# Mutations in a minibinder against a GCN5-related N-acetyltransferase

Target, a GCN5-related N-acetyltransferase from Bacillaceae: MIREMKEEDLERVVEIVAANNPTLADLARCDISEGHRKETARFFVAEENRHVVGVMGYEKDRWGVQDIYWAIWLFVDPIWQRRGIATKLYGHIEEELRRLGCRKVYLDVGNESEHEAAIAFHKANGFVLEGYLRDYWSDGEDFLIFAKRLS

Starting binder, 63 residues: SGRLEHMVARTVRMILLEDDEVTDEGLERAGTLIRSTLEANPGFADSPPMAEAKRFLAEAAAR

Structure prediction before any mutation:
Amino acid sequence: MIREMKEEDLERVVEIVAANNPTLADLARCDISEGHRKETARFFVAEENRHVVGVMGYEKDRWGVQDIYWAIWLFVDPIWQRRGIATKLYGHIEEELRRLGCRKVYLDVGNESEHEAAIAFHKANGFVLEGYLRDYWSDGEDFLIFAKRLS
Amino acid sequence: SGRLEHMVARTVRMILLEDDEVTDEGLERAGTLIRSTLEANPGFADSPPMAEAKRFLAEAAAR
């Protein structure tokens, strides 16, 4: 079951993020809570037997292009991975974005060698690599931008 | 420095400088995020994004 995240879900969502990458926990808490509180982002959770096991959100384009959105914070509890939960989360997000009139949805991943499973998942959902900005974040840390056209 | 540092700086800016007013809670959250990031990543201490995040905090606190 996919539903909108509530404030009471935040600590469980942070726990899921931390289980995937502990270094992201503090950033996730702040970024997700700020986006939720300011309504600049919307977050959805996957529930299994009334237990939150996954999260995904979207946010408006930073440069204000009105029909462009960015997908953010896709994580599934490691115990629950490989069960189609990420696909269900993305399917719900995509339906919302189509309803909002989204032309294209973007997302970014780190270096390909560190995120091969994430890249394969996004390609399977129709995303294509549209930007490859070498040494963007720092020397040796590239900015990979994937996109999917919705309209 | 890298993607994490830039994301931290962006989030600090969202907490502190994009609201209509700065709150004590916002100052505490931004400070905690900067401190915990540096504790987990000592090599970030002098990176440009972290320096920017510290400046945002100092400017907000002075208001």
């Amino acid at each position: 079951m996919i539903r909108e995240m509530k404030e009471e879900d935040l600590e469980r969502v942070v726990e899921i993020v931390a289980a995937n990458n502990p270094t992201l926990a503090d950033l996730a808490r702040c970024d997700i809570s700020e986006g939720h509180r300011k309504e600049t982002a919307r977050f959805f959770v996957a529930e299994e037997n009334r237990h939150v096991v996954g999260v995904m959100g979207y946010e408006k384009d930073r440069w204000g292009v009105q029909d462009i959105y960015w997908a953010i914070w896709l994580f599934v509890d490691p115990i629950w991975q490989r069960r189609g939960i990420a696909t269900k989360l993305y399917g719900h997000i995509e339906e919302e974005l189509r309803r909002l009139g989204c032309r294209k949805v973007y997302l970014d991943v780190g270096n390909e060698s560190e995120h091969e499973a994430a890249i394969a998942f996004h390609k399977a959902n129709g995303f294509v690599l549209e930007g490859y900005l070498r040494d963007y974040w720092s020397d040796g840390e590239d900015f990979l931008i994937f996109a999917k056209r919705l309209s | 420095s890298g993607r994490l540092e830039h994301m931290v700086a962006r989030t600090v800016r969202m907490i502190l400088l994009e609201d209509d007013e700065v709150t004590d809670e916002g100052l505490e959250r931004a400070g905690t995020l900067i401190r915990s990031t540096l504790e987990a990543n000592p090599g970030f201490a002098d990176s440009p994004p972290m320096a920017e995040a510290k400046r945002f905090l100092a400017e907000a606190a002075a208001r």

The site comprised a helical stretch of the target from Thr23 to Lys38, strand residue Asp108, and loop residues including Arg62, Trp137 and Glu141. The binder approached it mainly through its first two helices. All structures and effects on binding came from computation, not experiment. Each candidate was built on, and compared with, the best design so far, the incumbent.

## p.Arg3Ala/p.Leu33Met

Predicted affinity diminished sharply versus the starting design. Binder Arg3 had formed a salt bridge with target Asp108 and contacted Trp137 and Glu141, while binder Leu33 had rested on target Asp26 and Cys30. The candidate could not be placed reliably, so its contacts were unknown.

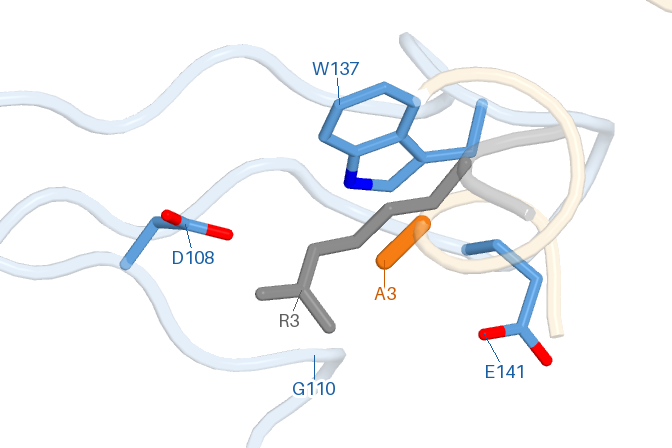
Binder p.Arg3Ala near target Asp108, Trp137 and Glu141, with the old side chain gray, the new one orange and target residues blue. Here and below, any dashes link polar atoms that lie close in one sampled model; the discussion ignores those that don't recur across predictions.

## p.Gly2Ala/p.Gly26Gln/p.Arg29Met

The modelled hold on the target was stronger, and this candidate became the incumbent. Binder Ala2 gained packing on target Trp137 and a backbone hydrogen bond to Glu141, while binder Gln26 only grazed the target. Binder Met29 lay against target Cys30, where arginine had paired with Glu34 but sat near the like-charged Arg37. Relief of that repulsion may have helped, although no mutation was isolated.

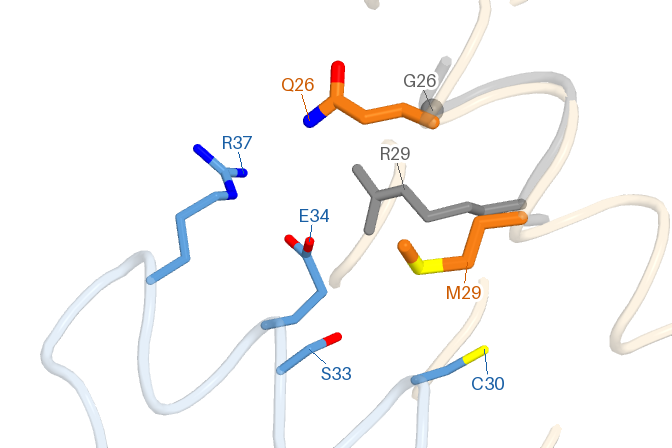
Binder p.Arg29Met and p.Gly26Gln near target Cys30, Glu34 and Arg37.

## p.Thr11Asp/p.Glu18Ala

These mutations reduced predicted affinity. Binder Thr11 had contacted target Leu27 and Cys30 and hydrogen-bonded to Asp31. Aspartate lost the bond and the Cys30 contact, and placed negative charge beside Asp31. Binder Ala18 also gave up a salt bridge to target Arg37, so both changes plausibly hurt.

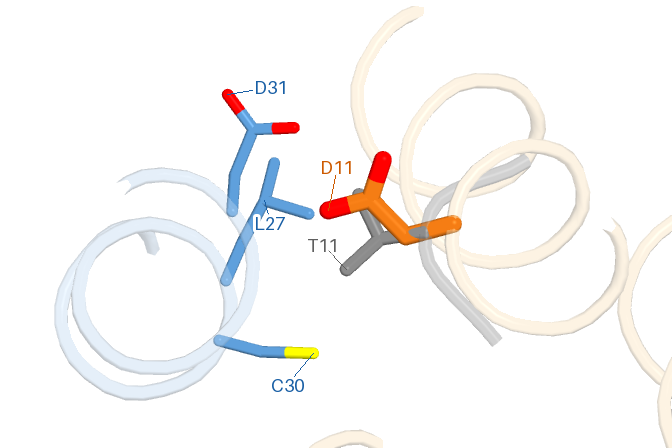
Binder p.Thr11Asp near target Leu27, Cys30 and Asp31.

## p.Leu4Thr/p.Gln26Tyr

This candidate looked like a step backward in predicted binding. Binder position 4 stayed marginal, and binder Tyr26 gained packing and a hydrogen bond with target Arg37. However, binder Thr11 lost target Asp31 and binder Met14 lost its backbone bond to target Lys38, which may have outweighed the gains.

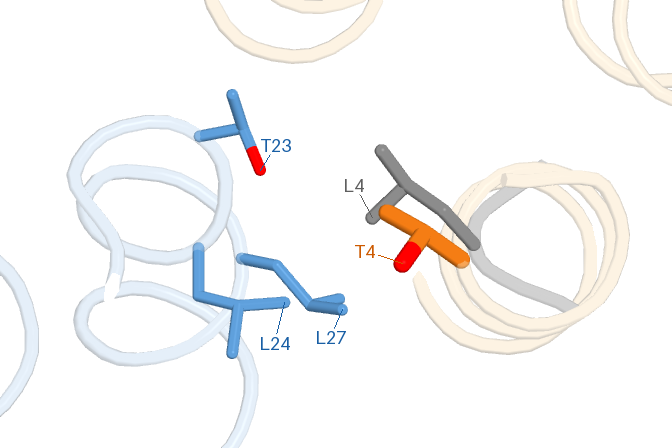
Binder p.Leu4Thr near target Thr23, Leu24 and Leu27.

## p.Met7Glu/p.Thr11Val

Computed affinity came out far ahead, and both mutations were carried forward. Binder Glu7 lay against target Leu27, as methionine had. Binder Val11 kept threonine's packing on target Leu27, Cys30 and Asp31 without the hydrogen bond; a methyl in place of the hydroxyl may have suited this partly nonpolar patch. Binder Met14 also gained contact with target Glu34, and binder Asp19 replaced Glu18 as the partner of target Arg37. Neither mutation could be credited alone.

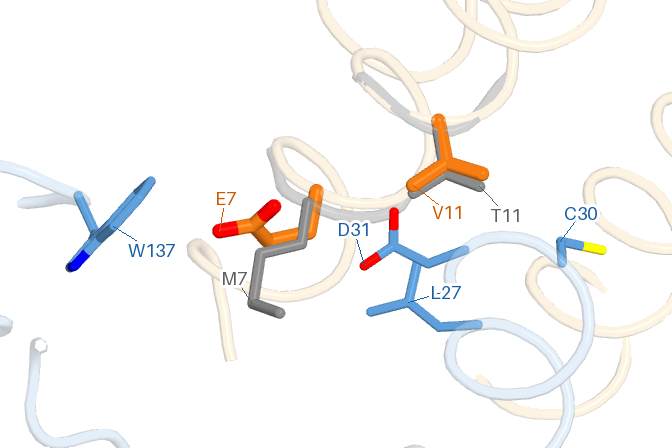
Binder p.Thr11Val and p.Met7Glu near target Leu27, Cys30, Asp31 and Trp137.

## p.Arg3Leu/p.Met14Gln/p.Met29Leu

Predicted affinity fell steeply from that of the incumbent. Binder Leu3 still touched target Trp137 but lost the Asp108 salt bridge and the Glu141 backbone bond. Binder Gln14 kept its backbone bond to target Lys38 but no longer packed there or on Glu34. Binder Leu29 preserved contact with target Cys30, making the other two mutations likelier causes.

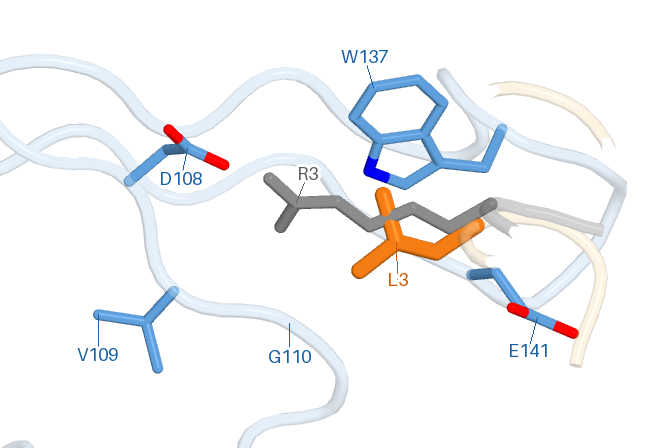
Binder p.Arg3Leu near target Asp108, Trp137 and Glu141.

## p.Arg3Asp/p.Glu18Ser

The binder's computed hold was much weaker. Binder Asp3 retained only target Trp137, and its acidic side chain could not pair with Asp108. Hydrogen bonds from the binder's first three residues to target Glu141 disappeared. Binder Ser18 also lost the salt bridge that glutamate had by then formed with target Lys38.

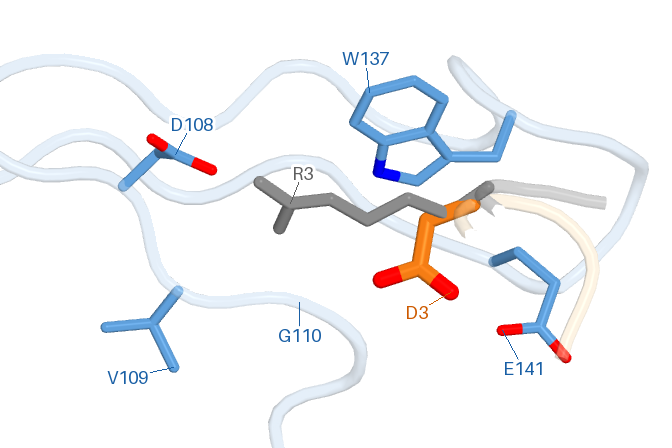
Binder p.Arg3Asp near target Asp108, Trp137 and Glu141.

## p.Gln26Leu/p.Ser47Thr

This pair lowered modelled affinity. In the incumbent, binder Gln26 hydrogen-bonded to target Glu34, which leucine's nonpolar side chain could not do. Binder position 47, in a loop, made no lasting target contact with either residue, so the lost bond was the more apparent explanation.

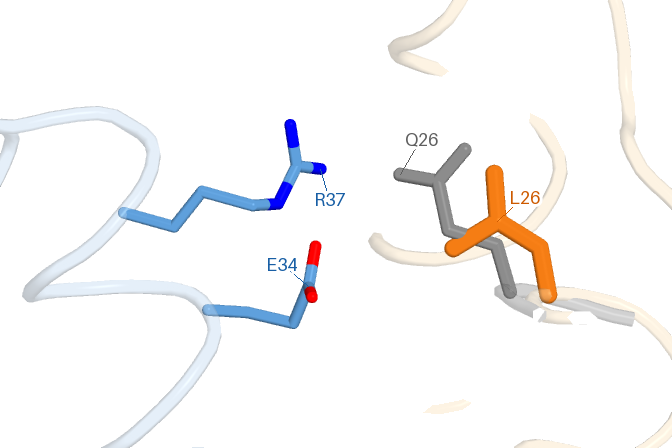
Binder p.Gln26Leu near target Glu34 and Arg37.

## p.Ala2Asn/p.Glu18Phe/p.Leu33Phe

In the predictions, this candidate was a large step backward and had no dependable binding arrangement. The replaced residues had contacted target Trp137 and Glu141 (binder Ala2), Lys38 (binder Glu18), and Asp26 and Cys30 (binder Leu33). Added bulk or lost charge could have been responsible, but neither could be confirmed.

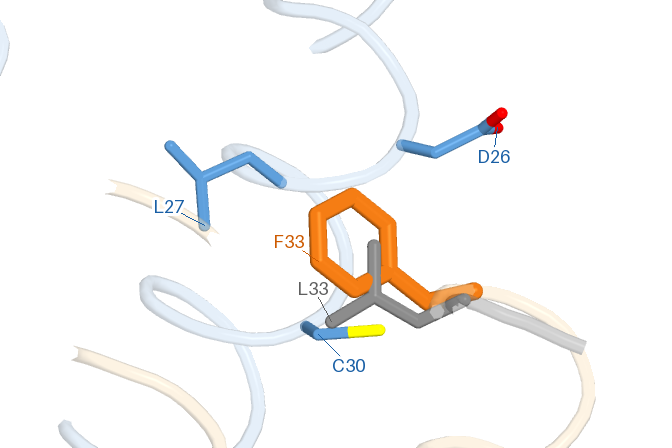
Binder p.Leu33Phe, superimposed on the earlier design's pose, near target Asp26, Leu27 and Cys30.

## p.Arg3Tyr/p.His6Tyr

Predicted affinity came out behind the incumbent's. Both binder tyrosines lay against target Trp137, and Tyr3 kept the backbone bond to Glu141. The salt bridge to target Asp108 was lost, however, as was that between binder Asp19 and target Arg37. Aromatic packing apparently did not make up for the missing charge pairs.

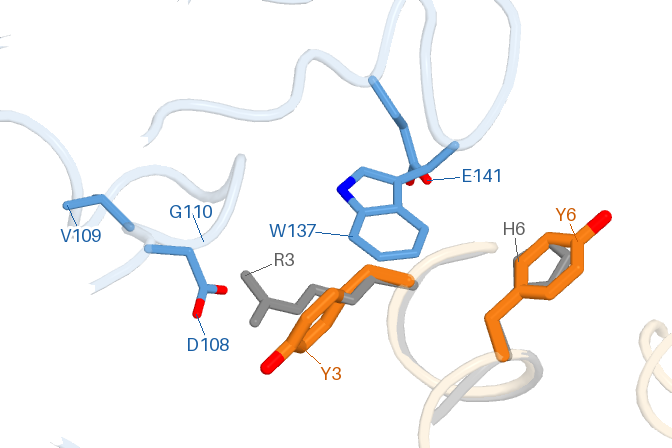
Binder p.Arg3Tyr and p.His6Tyr near target Asp108, Trp137 and Glu141.

## p.Ala2Gly/p.Ala61Arg

Computed affinity was roughly retained, and the incumbent stayed. Binder Gly2 gave up alanine's packing on target Trp137 and its bond to Glu141, while position 61, in the binder's third helix, had no stable contact. This suggested that Ala2 contributed little.

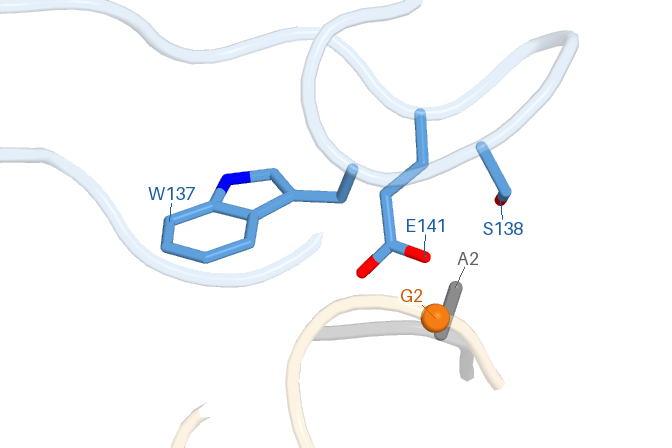
Binder p.Ala2Gly near target Trp137, Ser138 and Glu141.

## p.Asp19His/p.Met29Trp

The predicted hold was far weaker. Binder His19 hydrogen-bonded to target Glu34 and touched Lys38, but lacked aspartate's salt bridge to Arg37. The bulky binder Trp29 left target Cys30 for target Arg29 and Ser33, and binder Met14 lost its backbone bond to target Lys38. The new contacts evidently did not compensate.

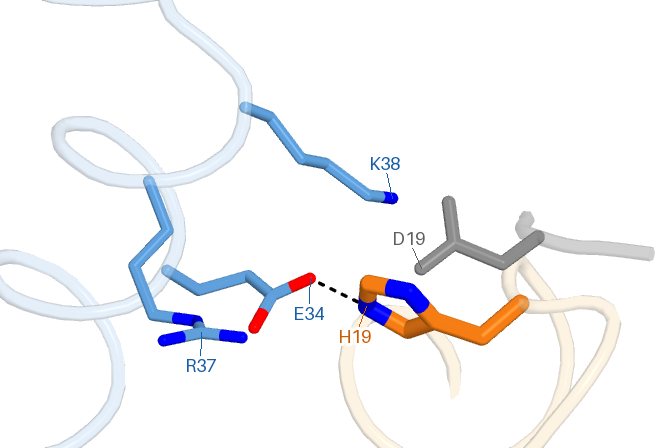
Binder p.Asp19His near target Glu34, Arg37 and Lys38.

## p.Ile15Val/p.Gln26Asn

These mutations, each removing one carbon, reduced expected affinity. Binder Val15 still met target Glu34 but no longer reached Cys30, and binder Asn26 lost glutamine's hydrogen bond to target Glu34. Side-chain length may have mattered at either position.

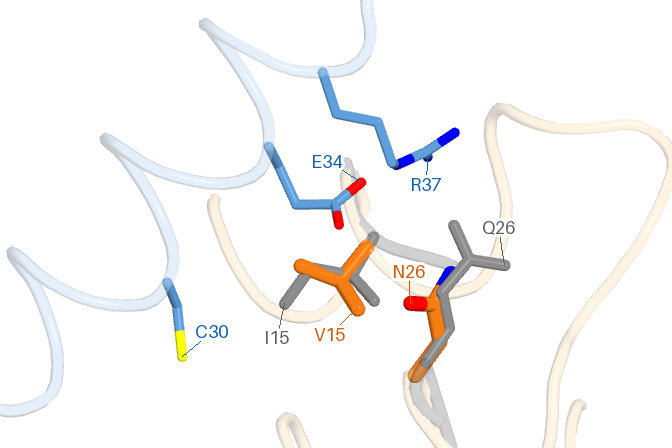
Binder p.Ile15Val and p.Gln26Asn near target Cys30, Glu34 and Arg37.

## p.Arg10Ala/p.Met29Asp

Modelled binding looked markedly worse. Binder Arg10 had paired with target Asp31 and lain against Arg62 despite their like charges; alanine reached neither. Binder Asp29 only brushed target Cys30, so a salt bridge and a nonpolar contact were lost together.

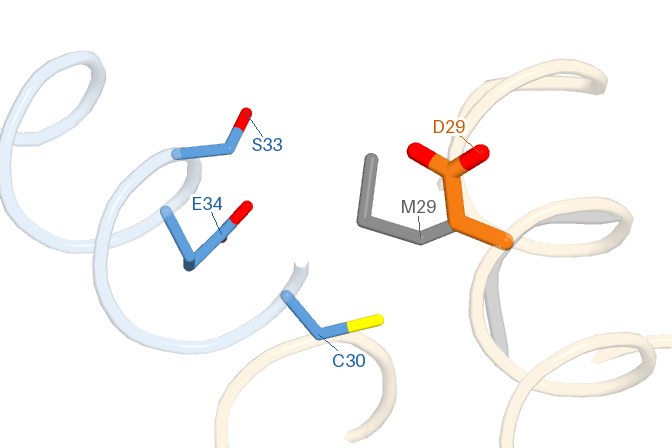
Binder p.Met29Asp near target Cys30, Ser33 and Glu34.

## p.Met14Ile/p.Leu33Ala

Predicted affinity came out far behind. The shorter, branched binder Ile14 scarcely reached target Glu34 and Lys38 and lost the backbone bond to the latter. Binder Ala33 kept target Asp26 but lost Cys30. New contacts elsewhere, including with target Leu27, apparently did not offset these losses.

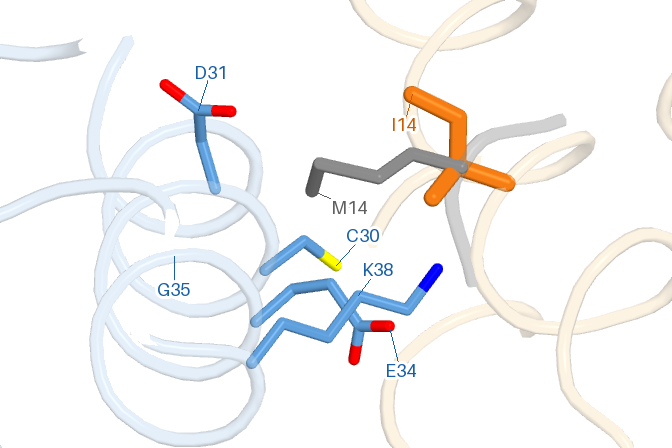
Binder p.Met14Ile near target Asp31, Glu34 and Lys38.

## p.Glu5Ala/p.Phe56Asn

Predicted affinity improved, and this candidate became the incumbent. Neither binder position, in the first and third helices respectively, made a persistent target contact before or after. Binder Met14 gained packing on target Asp31, but the contacts did not otherwise explain the result.

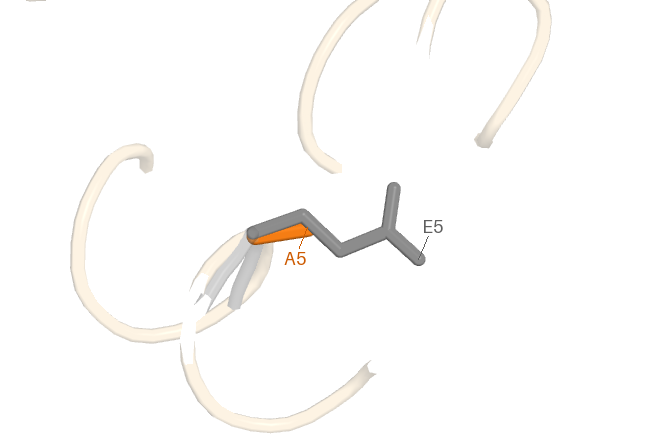
Binder p.Glu5Ala, with no target residue close enough to be drawn.

## p.Leu4Phe/p.Val11Gly

The modelled hold was much weaker. Binder Phe4 gained packing on target Thr23, Leu24 and Leu27, but binder Gly11 lost all of valine's contacts. Binder Glu7 and Met14 lost packing too. Glycine probably left a gap at the center of the interface and may have destabilized the helix.

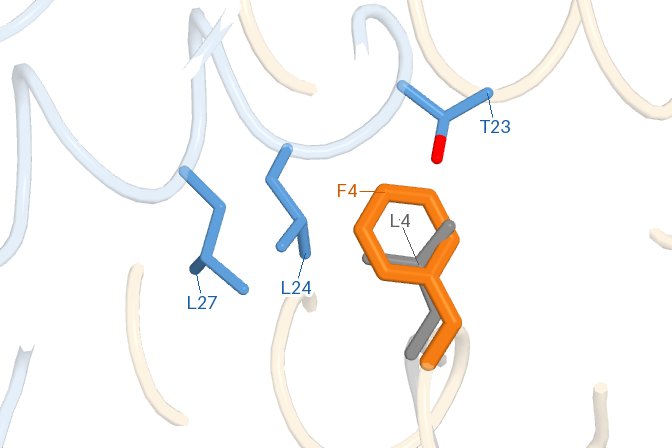
Binder p.Leu4Phe near target Thr23, Leu24 and Leu27.

## p.Asp19Glu/p.Ser36Ala

This pair was about neutral for predicted affinity and was not adopted. Binder Glu19 preserved the salt bridge to target Arg37 and remained near the like-charged Glu34. Binder Ala36 lost serine's hydrogen bond to target Asp26, suggesting that this bond was dispensable.

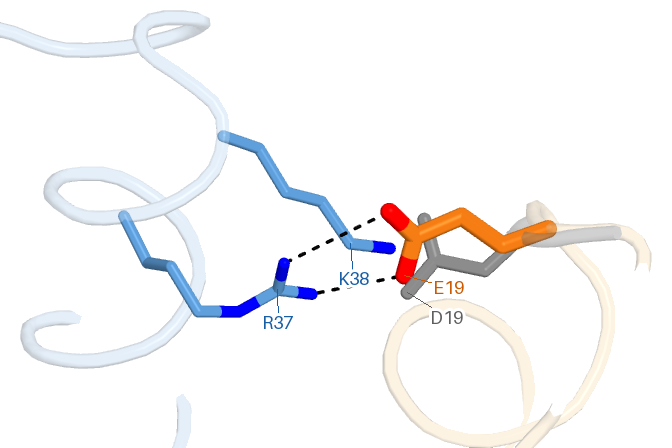
Binder p.Asp19Glu near target Arg37 and Lys38.

## Final design and target preferences

The best design carried p.Gly2Ala/p.Glu5Ala/p.Met7Glu/p.Thr11Val/p.Gly26Gln/p.Arg29Met/p.Phe56Asn. Its interface was modelled with confidence, and its predicted binding was far better than at the start.

Final binder: SARLAHEVARVVRMILLEDDEVTDEQLEMAGTLIRSTLEANPGFADSPPMAEAKRNLAEAAAR

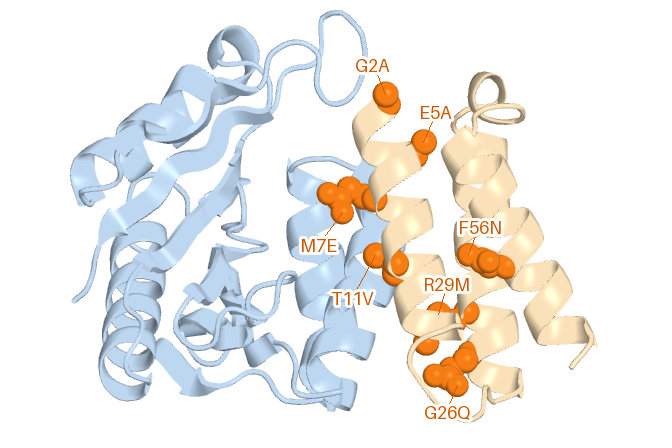
The final complex, with the target pale blue, the binder pale orange and side chains that differ from the start as orange spheres.

Because mutations were always combined, the preferences of single positions remained inferences. The predictions favored nonpolar side chains along the target helix bearing Leu27, Cys30 and Glu34: valine at binder position 11, methionine at 14 and 29, isoleucine at 15 and leucine at 33.

Around this patch, they favored complementary charges. Binder Arg3 paired with target Asp108 while lying against Trp137, and every candidate that replaced it fared worse. Binder Arg10 paired with target Asp31, and acidic residues at binder positions 18 and 19 met target Lys38 and Arg37. Glutamine was preferred to leucine, asparagine or tyrosine at binder position 26, while positions 2 and 36 tolerated small residues.

The predictions disfavored removing those charges, placing aspartate at binder position 11 or 29, shortening the side chains around target Cys30, and introducing large aromatic residues at binder position 29 or 33.